Antibody Fv design against a GSKIP domain-containing protein

The target is a GSKIP domain-containing protein from Symbiodiniaceae, and the sequence used may be one domain of it. The site spans a helix near the N-terminus, neighbouring strands and loops, and the acidic C-terminal end.

Target sequence: MLEPRPLAEDLYHYKEHYQDMFHELEIIRAVPGEPTAHFRLVSRLPSRRTVEVLLSESAFHVQKDSQEESTLRDAKFESFEQLLSSLDGAEVFGTRLCDLVSQRLREDAGDAKSEADDADL

Starting Fv: VH: QVQLQQSGAELVKPGASVKLSCTPSGFYYTDVVIQWVKQRPEQGLEWIGRINLKSGNTKYDPKFQGKATITADTSSNTAYLQLSSLTSEDTAVYYCASRNELSSNSNVLFYWGQGTTVTVSS VL: DIEMTQSPSSLGVSVGEKVTMSCKSSQNLYNEDKEDNALAWYQQKPGQSPKLLIYWTSLQRSGVPDRFTGTGSGTDFTLTISSVKAEDLAVYYCQQFLKSPLTFGAGTKLELK

The two are predicted to dock like this:
Amino acid sequence: MLEPRPLAEDLYHYKEHYQDMFHELEIIRAVPGEPTAHFRLVSRLPSRRTVEVLLSESAFHVQKDSQEESTLRDAKFESFEQLLSSLDGAEVFGTRLCDLVSQRLREDAGDAKSEADDADL
Amino acid sequence: QVQLQQSGAELVKPGASVKLSCTPSGFYYTDVVIQWVKQRPEQGLEWIGRINLKSGNTKYDPKFQGKATITADTSSNTAYLQLSSLTSEDTAVYYCASRNELSSNSNVLFYWGQGTTVTVSS
Amino acid sequence: DIEMTQSPSSLGVSVGEKVTMSCKSSQNLYNEDKEDNALAWYQQKPGQSPKLLIYWTSLQRSGVPDRFTGTGSGTDFTLTISSVKAEDLAVYYCQQFLKSPLTFGAGTKLELK
């Protein structure tokens, strides 16, 4: 039997491994031991679409969407990848995923690690 | 809930040194970048520099090199700002600040300490 | 260093009025990796620490009231308060976060008439 991962640790995993697939993540509330975590996801330009998501063990539940005629508000997704695919569309998501995989293969081969805009970190 | 707790007010004489502290709490991870910002009375905000609490790496505004020394103690998860050779120009409120834990950019200041007032008076 | 110039230095308004304030940078603030402008706005009420309102030019921090909006690009940026409330009495600072040293504008003080 596996122990459940803390939801905040899941959010850090998504930041570390998928950061080039979105513009920003913002933690709103994540407390160890609580059954849910609340975060905000900002898609890349040109969309810059913003959703607030309640994360539980069972779902990514979209609470808010910056798009006025949202088809995502109240939607539930089983994975972060499904959320991104629905947010950005399958074709854009697929292209970005391919780019991400290609970048990681080059970095693994070259022993290099890509960083955010502030290299001093 | 994230907090940055700063040390108390300081009244010091010219020529002395002072060491201010900033202790983050409520962060899930401990690899936090702490920025230091100075605010003189009736003046705006000046960035002094920053430190990564995990790596110890620092960066300074050149104007504060020689005046400010930023350090960290990983065992207490605390950042320090030391100000040397104090003059009346150093009388100010000193803030520490940090990013949201998930933000990709450490230079957006989501969380601010309450500020520490340093008064240099003869 | 990137210089940040805010105008006006102070502004007197009545509750319910629309307020606009300007921030100009000496260099383009566009970040090519993020494809966005690295500009933030902070509010500092009397006796309090600054609080982040807006980052990446127009992205409101979660919990910030909708009446606060940011616009602009390149070197010219604007903070707008669509309908001022009494609680908005503060100094507003812009900050560039494109490169070190981080720099702030001198502030725009909002005063109620």
């Amino acid at each position: 039997m596996l122990e459940p991962r803390p939801l905040a640790e899941d959010l850090y995993h998504y930041k570390e491994h998928y950061q080039d697939m979105f513009h920003e993540l913002e933690i709103i509330r994540a407390v160890p031991g609580e059954p849910t975590a609340h975060f905000r996801l900002v898609s890349r330009l040109p969309s810059r679409r913003t959703v607030e998501v309640l994360l539980s063990e069972s779902a990514f539940h979209v609470q808010k969407d910056s798009q006025e005629e949202s088809t995502l508000r109240d939607a539930k997704f089983e994975s972060f990848e499904q959320l991104l695919s629905s947010l950005d569309g399958a074709e854009v998501f697929g292209t970005r995923l391919c780019d991400l995989v290609s970048q990681r293969l080059r970095e693994d081969a070259g022993d290099a690690k890509s960083e955010a805009d502030d290299a001093d970190l | 809930q994230v907090q940055l707790q700063q040390s108390g007010a300081e009244l010091v004489k010219p020529g002395a040194s002072v060491k201010l502290s900033c202790t983050p709490s409520g962060f899930y991870y401990t690899d936090v970048v702490i920025q230091w910002v100075k605010q003189r009375p009736e003046q705006g905000l000046e960035w002094i520099g920053r430190i990564n609490l995990k790596s110890g790496n620092t960066k300074y505004d050149p104007k504060f090199q020689g005046k400010a020394t930023i350090t960290a103690d990983t065992s207490s998860n605390t950042a320090y700002l030391q100000l040397s050779s104090l003059t009346s120009e150093d009388t100010a409120v000193y803030y520490c600040a940090s990013r949201n834990e998930l933000s990709s950019n450490s230079n957006v200041l989501f969380y601010w300490g309450q500020g520490t007032t340093v008064t240099v008076s003869s | 260093d990137i210089e940040m110039t805010q105008s006006p230095s102070s502004l007197g308004v009545s509750v319910g009025e629309k307020v606009t304030m300007s921030c100009k940078s000496s260099q383009n603030l566009y970040n090519e990796d993020k494809e966005d402008n690295a500009l933030a706005w902070y509010q500092q009420k009397p006796g309090q620490s600054p609080k982040l309102l807006i980052y990446w030019t127009s992205l409101q921090r979660s919990g910030v009231p909708d009446r606060f909006t940011g616009t602009g690009s390149g070197t010219d940026f604007t903070l707008t308060i669509s309908s001022v409330k009494a609680e908005d009495l503060a100094v507003y600072y812009c900050q560039q976060f494109l490169k070190s040293p981080l720099t702030f504008g001198a502030g725009t003080k909002l005063e109620l008439k």

H: and L: mark the antibody's heavy and light chains, and residues without a prefix belong to the target. Numbering is sequential along each chain. All structures and outcomes here are computed rather than measured. Each design is made from, and compared with, the parent sequence, meaning the best so far.

Design 1 changes H:Ser104 to His in CDR-H3, and predicted affinity is essentially unchanged. Serine hydrogen-bonds to Glu24, whereas histidine rests against Gln19 and bonds there. One polar partner seems to substitute for another, and the parent sequence stays.

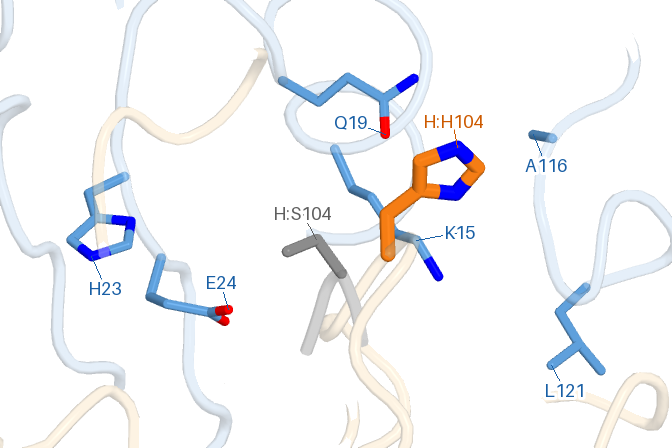
H:Ser104 to His near Gln19 and Glu24, with the old side chain gray, the new one orange and target residues blue. Here and below, any dashes link polar atoms that lie close in one sampled model; a bond that most other predictions lack is treated as absent in the text.

Design 2 combines H:Glu101 to Ile, H:Ser106 to Ile and L:Glu35 to Phe, and predicted affinity falls sharply. H:101 loses its backbone hydrogen bond to Lys15, H:Ser106's bond to Asp118 goes, and H:Asn100 lets go of Glu26 and Ile27. The hydrophobic replacements only graze the target, so they probably offer little in return. The edits are dropped.

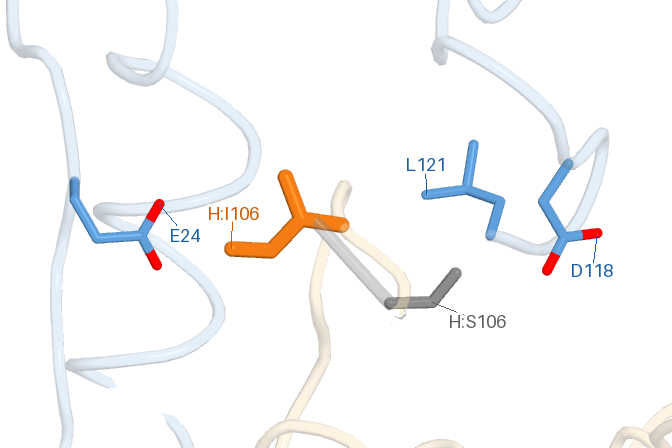
H:Ser106 to Ile, with Glu24, Asp118 and Leu121.

Design 3 changes H:Asn100 to Gln, which is predicted to strengthen binding. Glutamine keeps asparagine's packing on Glu26 and Ile27 and its hydrogen bond to the Ile27 backbone, while adding a bond to Lys15. Its extra methylene likely lets it bridge strand and helix. The Fv also shifts, and H:Arg99 no longer sits near the like-charged Lys15. This becomes the parent sequence.

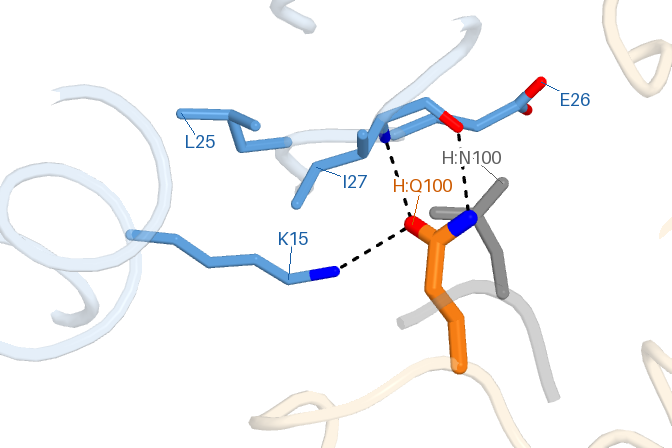
H:Asn100 to Gln, with Lys15, Glu26 and Ile27.

Design 4 brings together H:Glu101 to Gln, H:Ser103 to Gln, H:Asn105 to Arg and L:Lys99 to Arg, for a predicted gain. H:Gln101 keeps the backbone bond to Lys15 but leaves Tyr12, and H:103 switches its hydrogen bond from Lys15 to Glu24. H:105, previously unengaged, forms a salt bridge with Asp117, while L:Arg99 just brushes Asp120. Added positive charge plausibly suits this acidic surface, though no single edit can be credited. All are carried forward.

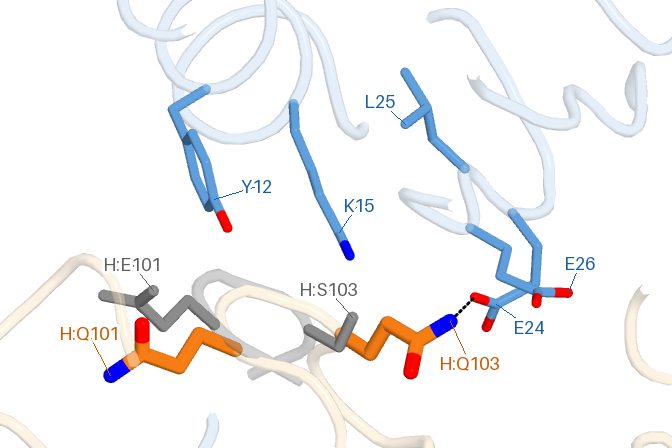
H:Ser103 to Gln and H:Glu101 to Gln, with Tyr12, Lys15 and Glu24.

Design 5 makes H:Arg99 to Trp, H:Ser106 to Thr and L:Tyr55 to Arg, and the predicted loss is large. Tryptophan lies against Asp117 but gives up arginine's salt bridge with Asp118, while threonine keeps serine's bond to Glu24. The framework arginine pairs with Glu24 and Glu26 but approaches Arg40, and H:Gln103 and L:Lys34 lose their hold on Glu24. Its new salt bridges may therefore come at the price of repulsion and displaced neighbours. The parent sequence stands.

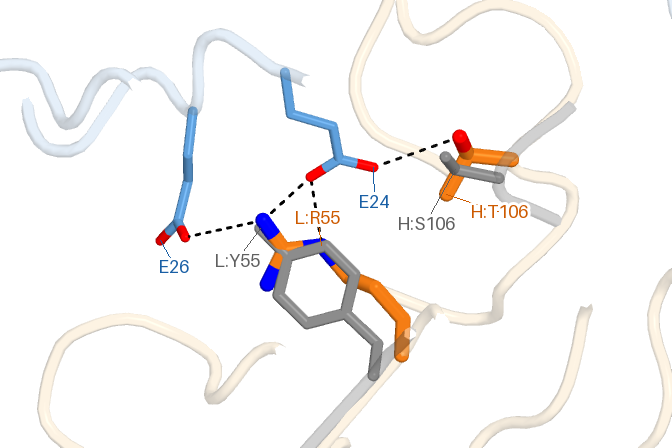
L:Tyr55 to Arg and H:Ser106 to Thr, with Glu24 and Glu26.

Design 6 takes H:Ser106 to Thr alone, and predicted affinity holds level. The hydroxyl still bonds to Glu24, now with some added packing. The edit is not kept, but it suggests that the loss in design 5 comes from the other two.

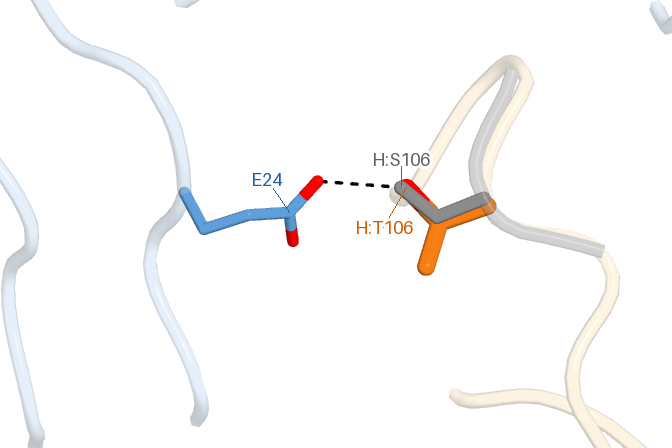
H:Ser106 to Thr beside Glu24.

Design 7, with H:Tyr28 to Phe, H:Gln100 to Asn and H:Arg105 to Asn, is expected to reduce affinity greatly. In CDR-H1, the ring moves from Glu9 and Tyr12 to Ala8 and Ile27. The asparagines give up the Lys15 hydrogen bond and the Asp117 salt bridge, and H:Arg99 is again close to Lys15. This fits the lesson of design 3, although the other edits may contribute. None is retained.

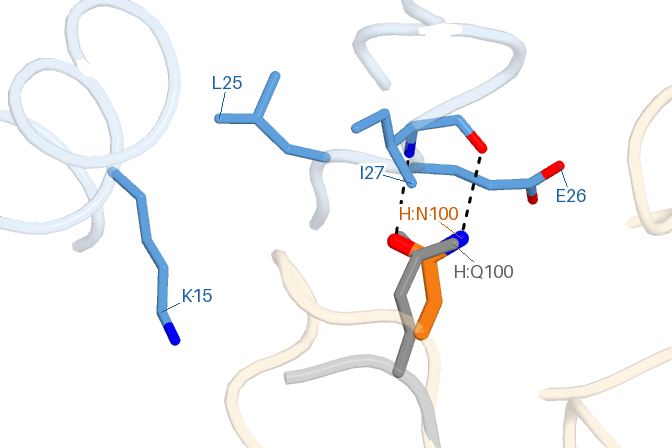
H:Gln100 to Asn, with Lys15, Glu26 and Ile27.

Design 8 changes H:Gln103 to Leu, H:Phe110 to Tyr and L:Leu98 to Pro, and predicted affinity decreases. Leucine touches Glu24 but cannot hydrogen-bond to it as glutamine does, and L:Lys34's salt bridge there disappears. Tyrosine adds a bond to Glu26, and L:98 stays peripheral. Poorer polar pairing around Glu24 may outweigh the new bond, and the edits are discarded.

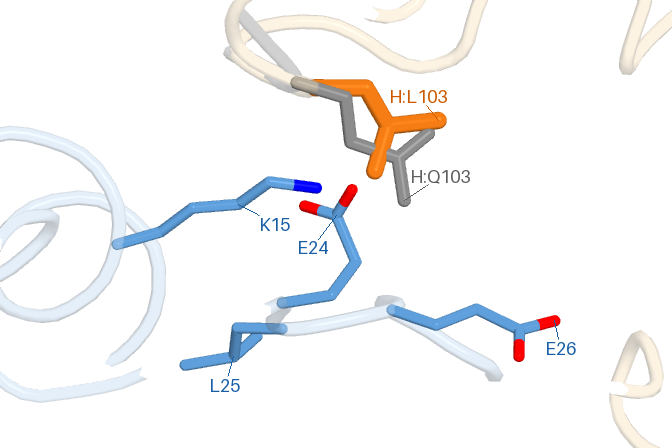
H:Gln103 to Leu, with Lys15, Glu24 and Glu26.

In design 9, H:Leu102 to Gly, H:Ser106 to Thr and L:Leu59 to Ile together raise predicted affinity. Glycine gives up packing on Lys15 and Glu16 but makes a backbone hydrogen bond to Gln19. Its flexibility may help H:Gln103 settle against Gln19 and Glu24 and bond to the His23 backbone. In CDR-L2, isoleucine adds His23 to leucine's contacts with Glu24 and Val42. Threonine again bonds to and presses against Glu24, and since it makes no difference alone, the other edits probably matter more. This is the new parent sequence.

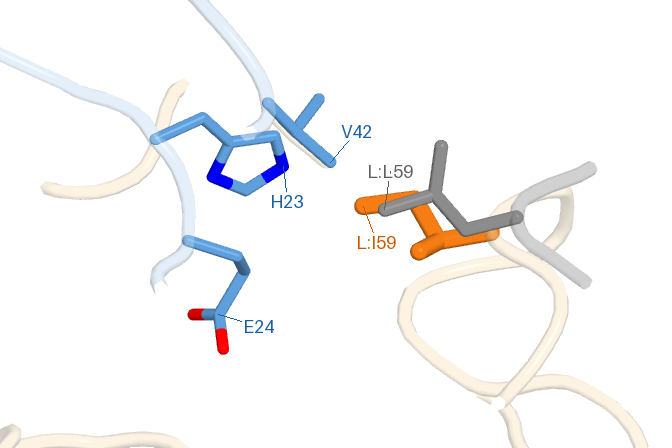
L:Leu59 to Ile, with His23, Glu24 and Val42.

Design 10 changes L:Ser62 to Gly, with no clear effect on predicted affinity. The side-chain bond to Glu26 and the contact with Ile28 vanish, but the backbone bond to Glu26 survives. The side chain appears dispensable, though the parent sequence keeps it.

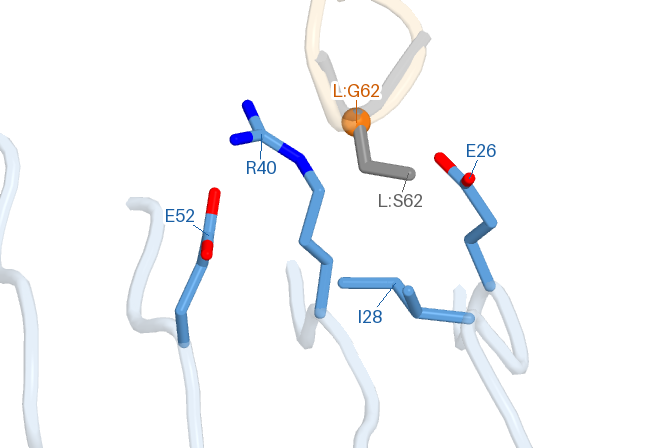
L:Ser62 to Gly, with Glu26, Ile28 and Arg40.

Design 11 combines H:Arg50 to Ser, H:Ser104 to Leu, L:Phe97 to Leu and L:Ser100 to Gly, and predicted affinity stays about the same. H:50 in CDR-H2 loses its bonds to the Ala119 and Leu121 backbone. H:Leu104 keeps the backbone bond to Gln19 and leans on Asp118, while the CDR-L3 positions hardly reach the target before or after. These contacts with the target's tail may be worth little. The parent sequence is unchanged.

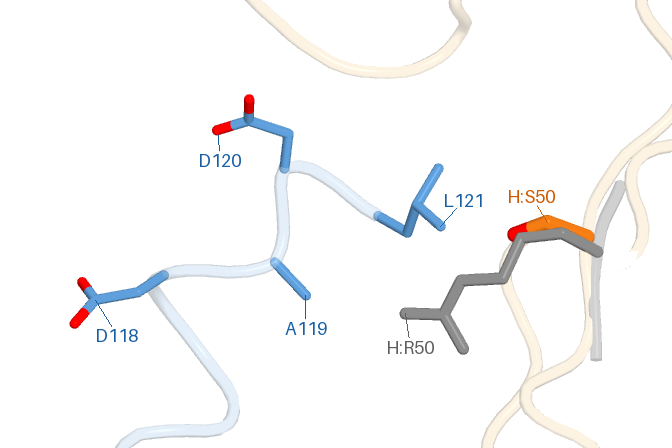
H:Arg50 to Ser, with Ala119, Asp120 and Leu121.

Design 12 makes L:Ile59 to Leu, L:Arg99 to Asp and L:Ser100 to Asp, and is predicted to weaken binding. Leucine retains Val42 but loses His23 and Glu24. The aspartates lose their predecessors' faint contact with Leu121 and may be repelled by the acidic tail. CDR-H3 also loses bonds to Lys15 and Gln19. The edits are set aside.

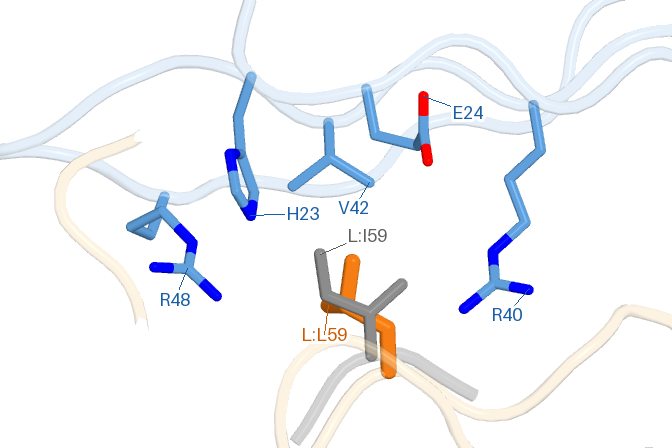
L:Ile59 to Leu, with His23, Glu24 and Val42.

Design 13 changes H:Tyr29 to Trp, L:Asp36 to Gly and L:Leu102 to Ile, giving a predicted loss. Tryptophan still lies on Tyr12 but lacks tyrosine's hydrogen bond to Glu16. In CDR-L1, glycine forfeits the bond to His23 and the salt bridge with Arg48, and L:102 comes away from Leu121. Any of these could contribute, and none of the edits is kept.

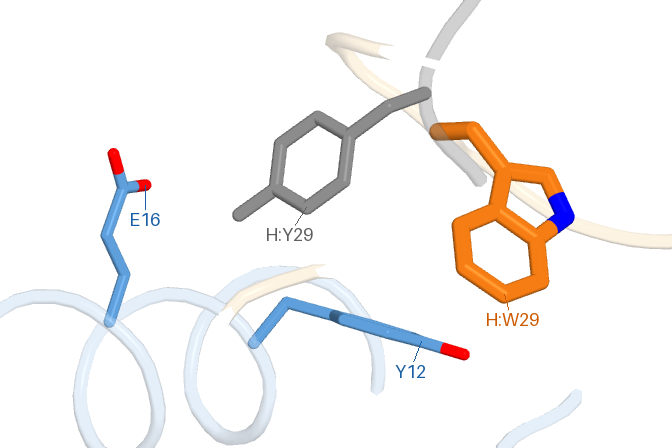
H:Tyr29 to Trp, with Tyr12 and Glu16.

With H:Arg105 to Lys, H:Thr106 to Ser, H:Val108 to Pro and L:Gln60 to Arg, design 14 leaves predicted affinity much as it is. H:Arg105 only skims the tail in this parent sequence, as does lysine, and H:108 makes no lasting contact either way. H:106 still bonds to Glu24, and L:60 still holds Arg40 through its backbone. Keeping those bonds probably explains the tie, and the parent sequence remains.

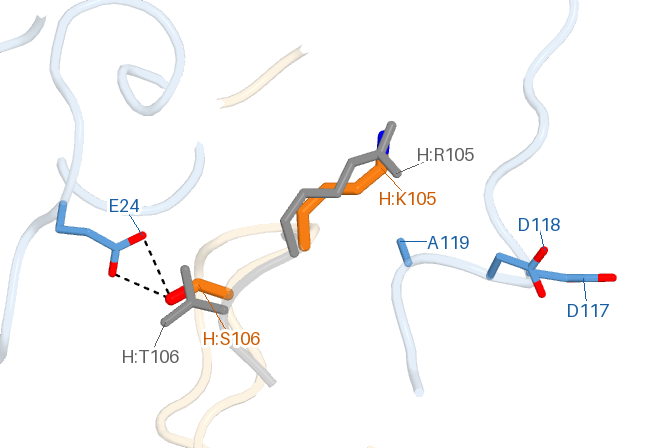
H:Arg105 to Lys and H:Thr106 to Ser, with Glu24, Asp117 and Ala119.

Design 15 combines H:Arg50 to Ser, H:Ser104 to Ile, L:Asp36 to Leu and L:Phe97 to Trp, and predicted affinity falls steeply. Leucine stays against His23 but loses aspartate's bond to it and the Arg48 salt bridge. Isoleucine leaves Gln19 for Asp120, H:50 again releases the tail backbone, and L:97 stays out of contact. The Fv shifts and loses bonds to Lys15 and Glu16. Since design 11 tolerates H:Ser50, the other edits are likelier causes. All are dropped.

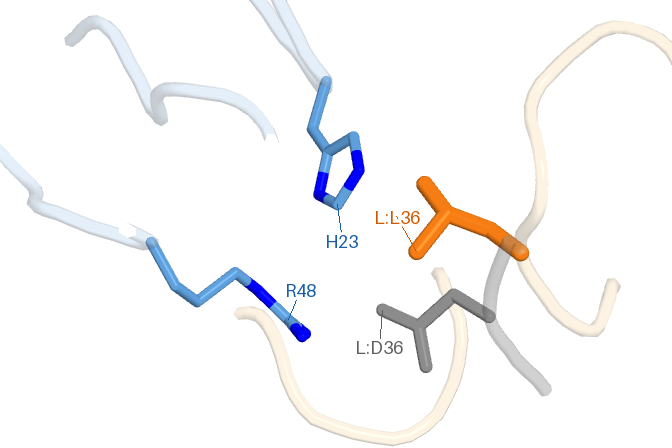
L:Asp36 to Leu, with His23 and Arg48.

Design 16 makes H:Ser104 to Lys, H:Phe110 to Leu and L:Asp33 to Val, and predicted affinity neither rises nor falls appreciably. Lysine loses serine's side-chain bond to Gln19 but preserves the backbone one. Leucine no longer reaches Glu26, and L:33 is off the interface in both forms. The lost contacts seem minor, and the parent sequence stays.

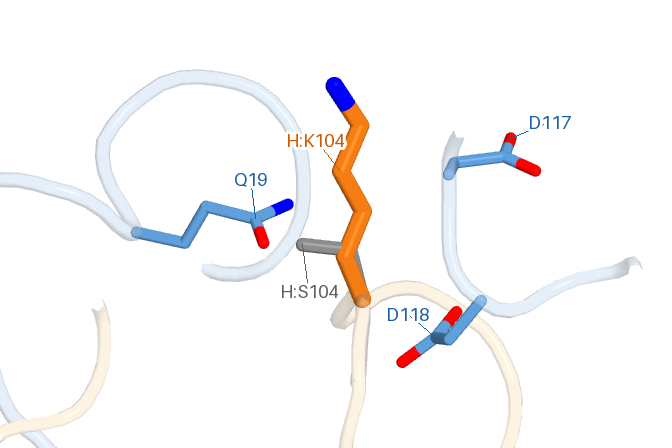
H:Ser104 to Lys, with Gln19, Asp117 and Asp118.

Design 17, with H:Gln101 to Leu, H:Gly102 to Gln and L:Asp36 to Asn, is expected to reduce affinity. Leucine lies along Tyr12, Lys15 and Glu16, but the backbone bonds from H:101 to Lys15 and H:102 to Gln19 go, as does H:Gln100's bond to Lys15. Asparagine keeps the His23 bond but, being neutral, cannot form the Arg48 salt bridge. The added packing apparently does not compensate, and the edits are not adopted.

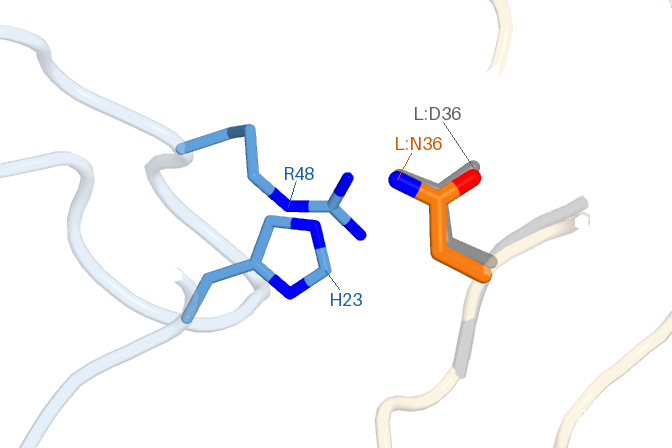
L:Asp36 to Asn, with His23 and Arg48.

The best overall is design 9, with a confidently modelled interface and predicted affinity far above that of the starting Fv. It carries H:Gln100, H:Gln101, H:Gly102, H:Gln103, H:Arg105, H:Thr106, L:Ile59 and L:Arg99.

Final Fv: VH: QVQLQQSGAELVKPGASVKLSCTPSGFYYTDVVIQWVKQRPEQGLEWIGRINLKSGNTKYDPKFQGKATITADTSSNTAYLQLSSLTSEDTAVYYCASRQQGQSRTNVLFYWGQGTTVTVSS VL: DIEMTQSPSSLGVSVGEKVTMSCKSSQNLYNEDKEDNALAWYQQKPGQSPKLLIYWTSIQRSGVPDRFTGTGSGTDFTLTISSVKAEDLAVYYCQQFLRSPLTFGAGTKLELK

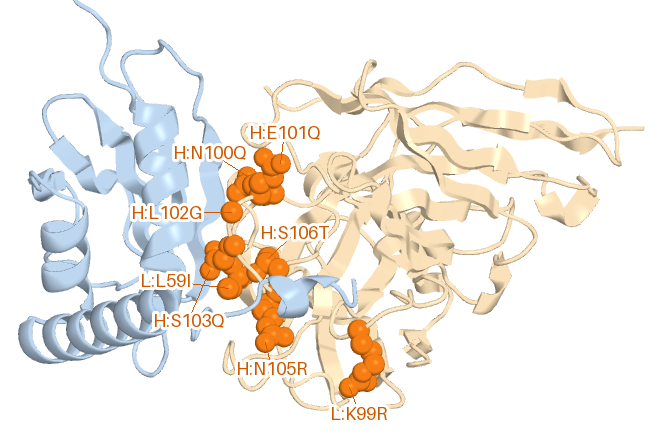
The whole final complex, with the target pale blue, the Fv pale orange and side chains that differ from the start as orange spheres.

The predictions favor a polar CDR-H3 that ties Lys15 and Gln19 on the helix to the strand from His23 to Ile27. Glutamine at H:100 has the clearest support, from an edit made alone. Evidence from combined edits favors glutamines at H:101 and H:103, glycine at H:102 and a small hydroxyl side chain at H:106 for Glu24. It also favors isoleucine at L:59 against His23 and Val42, tyrosine at H:29 for Tyr12 and Glu16, and aspartate at L:36 opposite Arg48, where every replacement appears in a design with lower predicted affinity.

H:50, H:110 and L:62 look more forgiving, as does H:104, which accepts histidine, leucine or lysine. The predictions argue against hydrophobic residues at H:101, H:103 and H:106, acidic residues facing the target's tail, and added positive charge near Arg40, though each was tried only alongside other edits.